Nanobody design against a bacterial peptidyl-prolyl cis-trans isomerase

The target is a bacterial peptidyl-prolyl cis-trans isomerase, an enzyme that speeds rotation about the peptide bond preceding proline.

Target sequence: MGEIEIEFLPDVAPNHVANFIYLTELGFFDDLKFHRVIPGFMAQGGCPQGTGRGNPGYRFAGEFDSSVRHTRGGLLSMANSGPNTDGSQFFITFKETPHLDGKHTIFGKVRAGEDTLKAIEKVGSGSGRTTSAVKIEKATVAIETKGASKKKVKKKVEKKAPAKKEPTQKENR

Starting nanobody: QLQLVESGGGLVQAGGSMRLSCAASRNVTYYFMGWHRQAPGKQRELVAKILLRYTRYADSVKGRFTISRDNTKNTVYLQMNSLKVEDTAVYYCAAFQVSEGRTYWGQGTQVTVSS

In silico complex, binder last:
């Protein structure tokens, strides 16, 4: 499917950015699926079990800034099951999702790879199940050397031929 | 509050082996644990990190160094094999907890690899 390039927002969500970078550098996200993809809403991934029930073994608090809202597609935000339950599951918006403001931490934005996001969206459904498996083949972190302190994550998405439909689990909202 | 104490450093000949230990003052099972090193005149660099079953190594040490842990002892290890003069550095244990948003560091242990 292609690559997605994300610019982090460390000034507003330093712990979420640090968490994502640490997990990425450990290879935690490699081969994980986008297990819940709802067209017109978001694509969710980062579950180590691929079911929506997994976590990295810890939980932490949200980082909310009233100036940073779910105002567009291409925002990287953290999934959870209520206050203080943030872990490894994340979602990327396809459009504005203002009902998530103050409930889910925005910690990045897509900088490149919008065609890849559209390809992911096309394999989603109203239930969130995908018509074929979509996984992160490799996630990496790069530090740009132009004096900016921003870090980015590239995610390479690989579409697998579906063998069986996988059940979806709701975890955020 | 969390204290990290490194041990096991010293002088070793090139080609030799050495094991560093990092004893934590409390349970660190769900911390990102790691080893960093700083050679004279260089920036501190990551050597290895571990969270649960996940590990990552710097390219310069891959295949020679192994990070591991013993949760019953709150201890993280760095097994260093096939040591090179370039591995000479102060080695630091680090622990990161996302919920606290901070990194804890030990005081470091010197590793000197002689030719």
């Amino acid at each position: 499917m292609g690559e997605i390039e994300i610019e982090f927002l460390p000034d507003v969500a330093p712990n979420h950015v640090a968490n994502f970078i640490y997990l990425t550098e450990l290879g935690f996200f490699d081969d994980l699926k986008f297990h819940r993809v709802i067209p017109g809403f978001m694509a969710q991934g980062g579950c180590p079990q691929g079911t929506g029930r997994g976590n990295p073994g810890y939980r932490f608090a949200g980082e909310f800034d009233s100036s940073v809202r779910h105002t567009r597609g291409g925002l990287l935000s953290m999934a959870n099951s209520g206050p203080n339950t943030d872990g490894s599951q994340f979602f990327i918006t396809f459009k504005e999702t203002p009902h998530l403001d103050g409930k889910h931490t925005i910690f990045g934005k897509v900088r490149a790879g919008e065609d890849t996001l559209k390809a992911i969206e096309k394999v989603g459904s109203g239930s969130g199940r995908t018509t074929s498996a979509v996984k992160i083949e490799k996630a990496t972190v790069a530090i740009e050397t132009k004096g900016a302190s921003k870090k980015k994550v590239k995610k390479k998405v690989e579409k697998k031929a579906p063998a069986k439909k996988e059940p979806t689990q709701k975890e955020n909202r | 509050q969390l204290q990290l104490v490194e041990s096991g450093g010293g002088l070793v000949q090139a080609g030799g082996s050495m094991r560093l230990s990092c004893a934590a003052s409390r349970n660190v099972t769900y911390y990102f644990m790691g080893w960093h090193r700083q050679a004279p005149g260089k920036q501190r660099e990551l050597v290895a990190k571990i969270l649960l079953r996940y590990t990552r190594y710097a390219d310069s040490v891959k295949g020679r160094f192994t990070i591991s842990r013993d949760n019953t002892k709150n201890t993280v290890y760095l097994q260093m094999n096939s040591l090179k003069v370039e591995d000479t550095a102060v080695y630091y244990c680090a622990a990161f907890q996302v919920s606290e948003g901070r990194t804890y560091w030990g005081q470091g242990t010197q590793v000197t690899v002689s030719s």

The site on the target combines the helical residues N15, A18, N19, Y22, L23, E25 and L26 with the loop residues G27, F28, P48 and P56 through F60. Numbering is sequential along each chain and follows no antibody scheme. All structures and binding outcomes here come from computation rather than measurement. Each design is compared with the reference, the best design so far, whose mutations it inherits.

The first design puts Y54M in CDR2 and F96W in CDR3, and it ranks worse than the starting nanobody. Binder Y54 lies against target L26 and F28, while methionine keeps only F28. Tryptophan retains the contacts with target A18 and Y22 and adds N19. Other contacts appear too, including a salt bridge from binder R56 to target D30, but the gains do not translate into a better result. Neither mutation is kept.

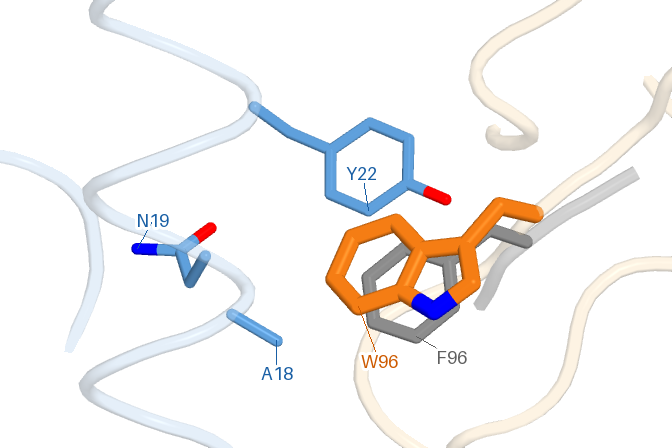
F96W beside target A18, N19 and Y22, with the old side chain gray, the new one orange and target residues blue. Throughout, dashed lines are the polar contacts of just the one model drawn; the text follows the consensus of the predictions, so the two can differ.

With Y30G in CDR1, the modelled interaction gets stronger. The tyrosine rests on target G57, whereas glycine only grazes target Y58, and binder K49 gains packing against target E25. Removing the ring may relieve crowding or give CDR1 more freedom to settle. This design becomes the reference.

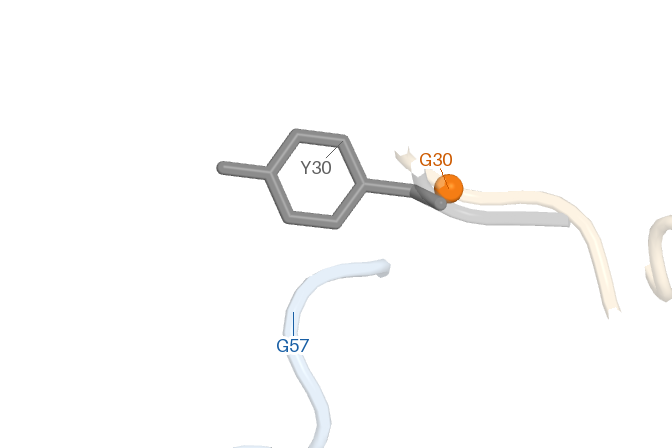
Y30G beside target G57.

F32I, also in CDR1, is predicted to bind much more weakly. The phenylalanine reaches target Y22, L23, L26 and Y58, spanning helix and loop, but isoleucine reaches only Y22. A shorter, branched side chain apparently cannot cover this hydrophobic patch as a flat ring does, so F32 stays.

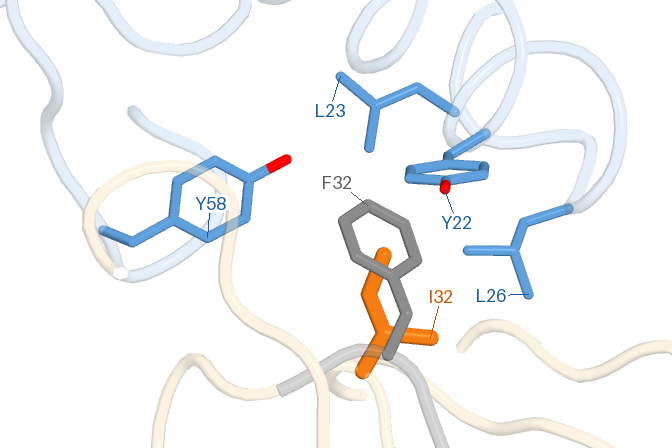
F32I among target Y22, L23, L26 and Y58.

Pairing K49D with L51V in CDR2 ranks far worse. In the reference, K49 forms a salt bridge with target E25, and L51 sits against target L26 and Y58. The variant cannot be placed reliably, so its contacts are unknown. Aspartate could repel E25 and valine could leave a gap, but these costs cannot be separated. Both mutations are dropped.

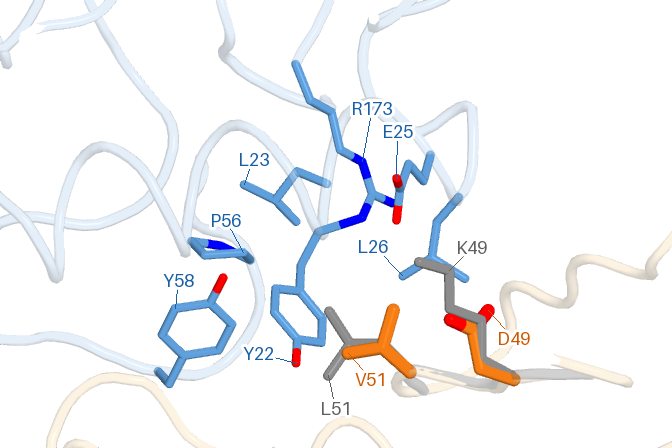
K49D and L51V laid onto the reference pose, with target Y22, L23, E25, L26, P56, Y58 and R173.

F96I is computed to be unfavorable and is set aside. Both side chains contact target Y22, so no lost partner explains the result. An aromatic ring may simply fit against that tyrosine better than a branched aliphatic group.

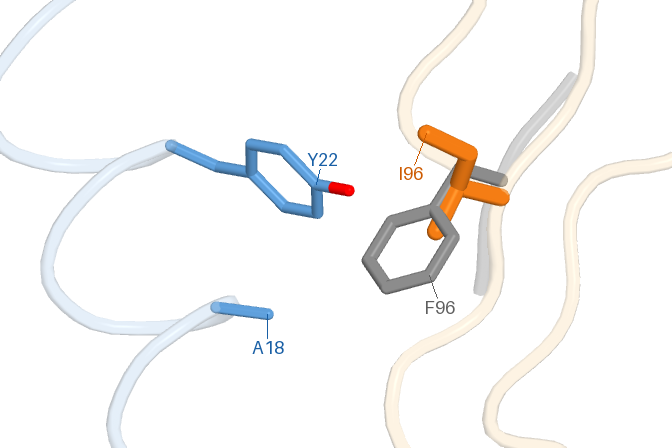
F96I beside target A18 and Y22.

When Y54G and F96P are combined, the modelled interaction gets much weaker. The mutations remove the ring that meets target L26 and F28 and the ring that meets target Y22, and no dependable pose emerges. Glycine loosens a backbone and proline constrains it, so altered loop shapes may add to the loss. The reference is unchanged.

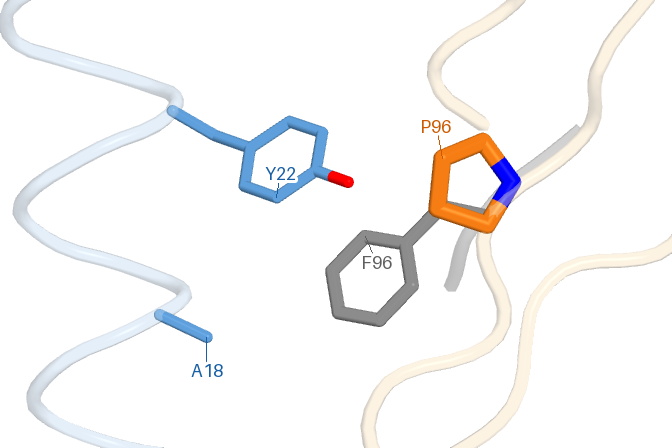
F96P laid onto the reference pose, with target A18 and Y22.

The design carrying Y54V and V98N ranks far worse and is discarded. Binder V98 normally nestles among target N15, N19, Y58 and F60, while Y54 covers target L26 and F28. The new arrangement is too uncertain to read. A polar amide may be costly beside the target's aromatic rings, and valine may be too short at binder position 54, but either could be responsible.

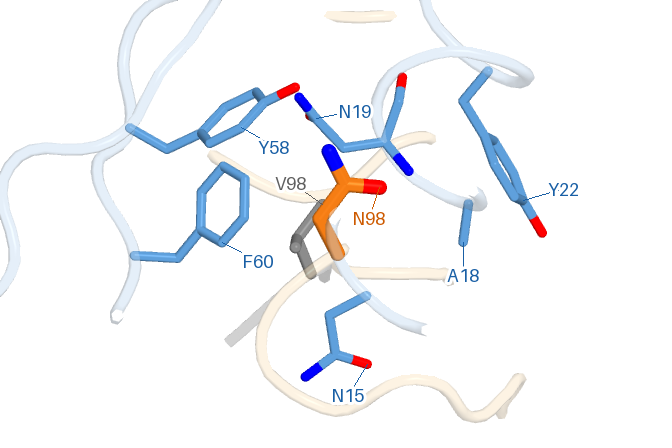
V98N laid onto the reference pose, with target N15, A18, N19, Y22, Y58 and F60.

With F96Y and T103Y in CDR3, the nanobody is predicted to bind more tightly. Y96 preserves the aromatic contact with target Y22. Binder T103 hardly reaches that residue, whereas Y103 both presses against it and forms a hydrogen bond to it. This comparison alone cannot divide the credit, and both mutations enter the reference.

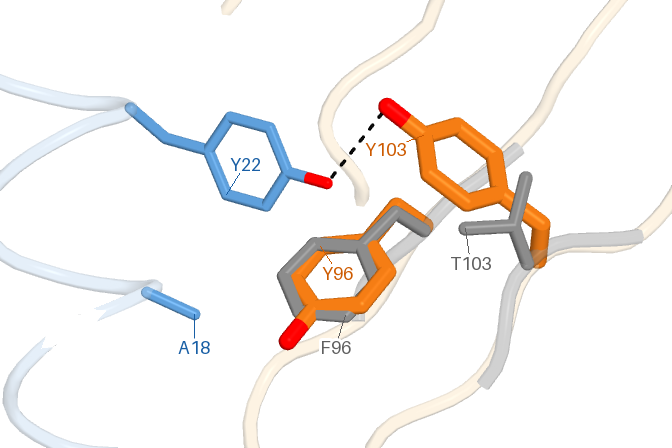
F96Y and T103Y beside target A18 and Y22.

T55N in CDR2 ranks worse, so threonine is retained. Either residue only brushes target L26, and the contacts do not explain the difference.

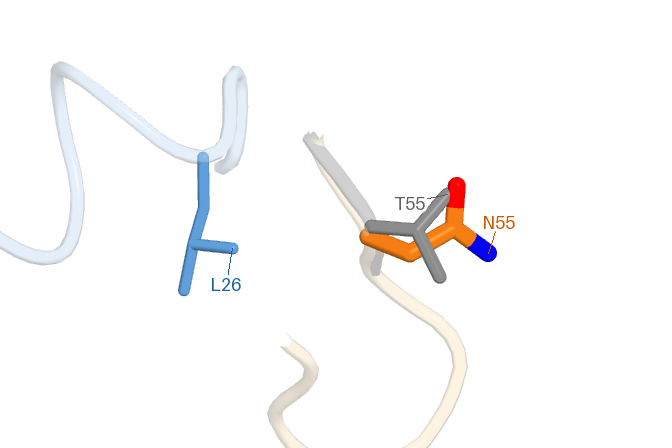
T55N beside target L26.

R56K leaves predicted binding about the same. The binder's arginine lies along target E25 and L26 and donates a hydrogen bond to the E25 backbone. Lysine keeps the positive charge but makes only glancing contact with those residues, which suggests that the hydrogen bond contributes little overall. The reference keeps R56.

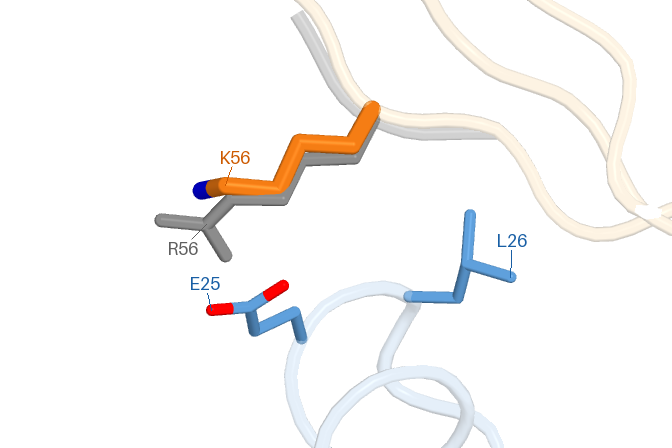
R56K beside target E25 and L26.

V98P is computed to be strongly unfavorable. Proline maintains the valine's contacts with target N19, Y58 and F60 but loses N15. That loss may matter, and proline's restricted backbone and missing amide hydrogen may also distort CDR3. Valine stays.

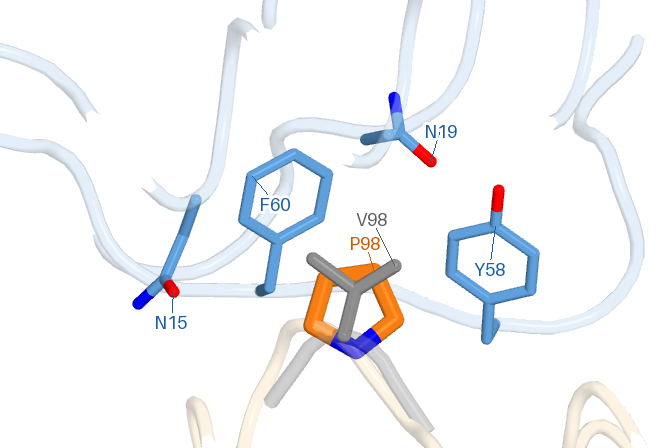
V98P among target N15, N19, Y58 and F60.

The reversion Y96F, made with binder Y103 still present, is predicted to bind more weakly. Phenylalanine contacts target A18 as well as Y22, while binder R56 comes near the like-charged target K138. This comparison isolates a benefit of the Y96 hydroxyl. No hydrogen bond from it to the target is seen, so it may act through how the binder sits. Y96 is kept.

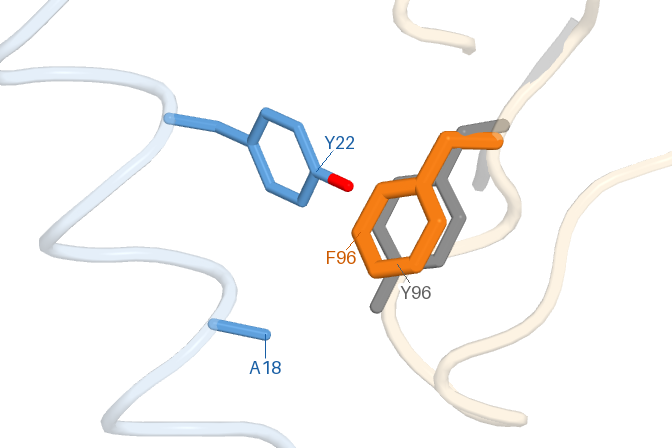
Y96F beside target A18 and Y22.

Y103M ranks about level with the reference and is not adopted. Methionine gives up the hydrogen bond and nearly all contact with target Y22 at no evident cost. This suggests that binder Y96 is the more important of the two introduced tyrosines.

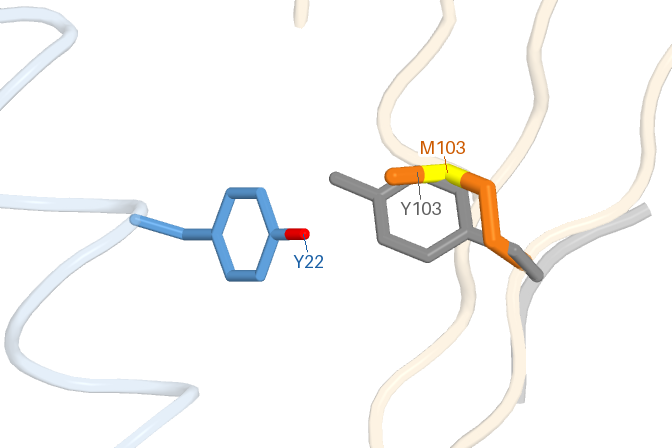
Y103M beside target Y22.

Combining V28I in CDR1 with Y103T makes the modelled interaction stronger. Neither valine nor isoleucine at binder position 28 has a lasting contact with the target, and the restored T103 loses the hydrogen bond to target Y22 and scarcely meets it. The contacts therefore do not explain the gain. Isoleucine might support the shape of CDR1, but it is not tested alone. Both changes are carried forward.

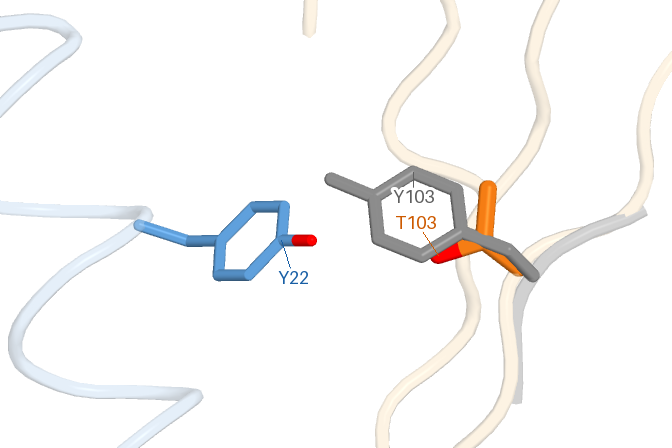
Y103T beside target Y22.

G30L ranks far worse. Leucine presses on target G57 and Y58, which glycine only skims. Since tyrosine also does less well than glycine here, the likely lesson is that this position has little room for bulk or needs glycine's backbone freedom. G30 remains.

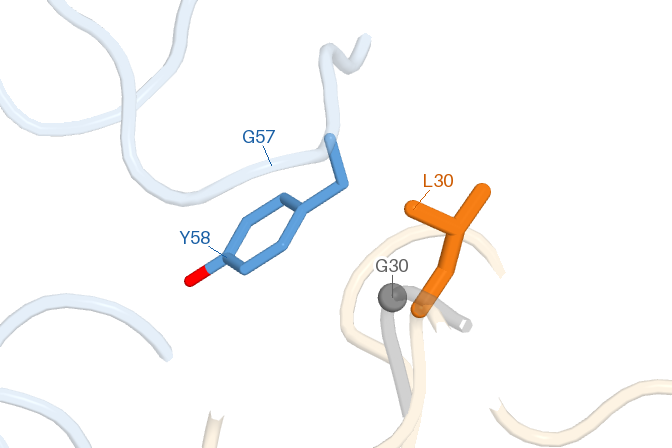
G30L beside target G57 and Y58.

L52H in CDR2 is computed to be favorable. Leucine makes a nonpolar contact with target P56, while histidine forms a hydrogen bond to that residue's backbone. A proline carbonyl can accept a hydrogen bond that a leucine side chain cannot supply, which plausibly accounts for the gain even though binder L51 loses contact with target L26. H52 joins the reference.

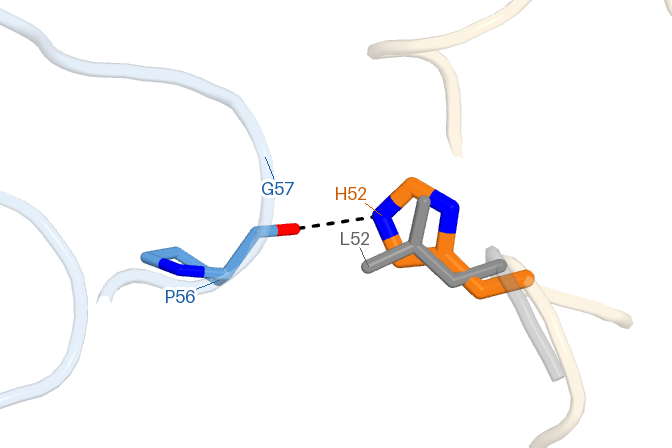
L52H beside target P56 and G57.

A design with K49V and Y54W is predicted to bind much more weakly, and it has no trustworthy pose. Valine cannot replace the lysine's salt bridge to target E25, and tryptophan may fit poorly where Y54 meets target F28. The effects are not separated, and neither mutation is kept.

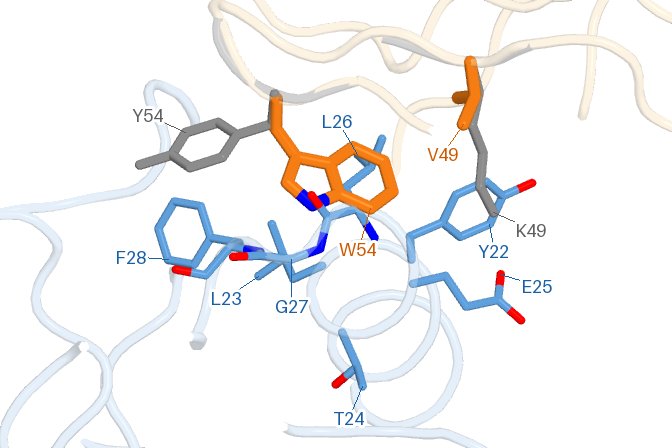
K49V and Y54W laid onto the reference pose, with target residues Y22 through F28.

The best design overall is the reference established by L52H. It differs from the start by V28I, Y30G, L52H and F96Y, ranks far better than the start, and has a confidently predicted interface.

Final nanobody: QLQLVESGGGLVQAGGSMRLSCAASRNITGYFMGWHRQAPGKQRELVAKILHRYTRYADSVKGRFTISRDNTKNTVYLQMNSLKVEDTAVYYCAAYQVSEGRTYWGQGTQVTVSS

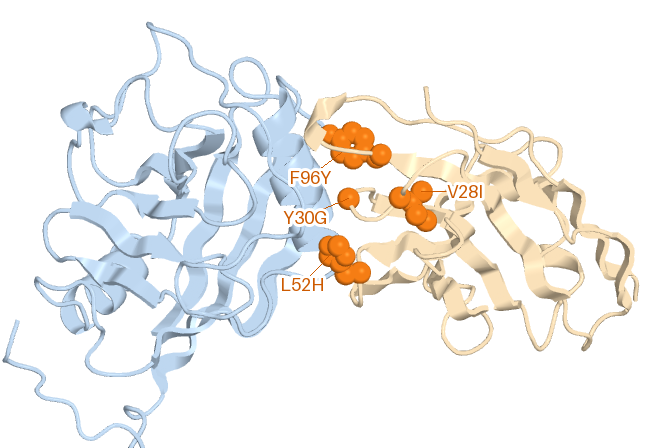
The whole final complex, with the target pale blue, the binder pale orange and side chains that differ from the start as orange spheres.

The predictions favor a binder that covers the hydrophobic surface around target Y22 and Y58 with closely fitting side chains. The clearest preferences are the ring of binder F32 across target Y22, L23, L26 and Y58, an aromatic residue at binder position 96 against target Y22, with tyrosine the best of those tried, and the compact binder V98 among target N15, N19, Y58 and F60. Beside the target's P56 to Y58 loop, they favor glycine at binder position 30 and a hydrogen-bonding histidine at 52.

They also support keeping binder K49 paired with target E25, binder L51 against target Y58 and binder Y54 against target F28, although these positions are changed only in paired mutations and their individual weights are uncertain. Binder position 55 prefers threonine to asparagine, while 56 tolerates lysine and 103 tolerates methionine. The changes to avoid, on these predictions, are bulk at binder position 30, isoleucine in place of the rings at 32 and 96, and proline at 98. An added contact is not enough by itself to improve predicted binding at this site.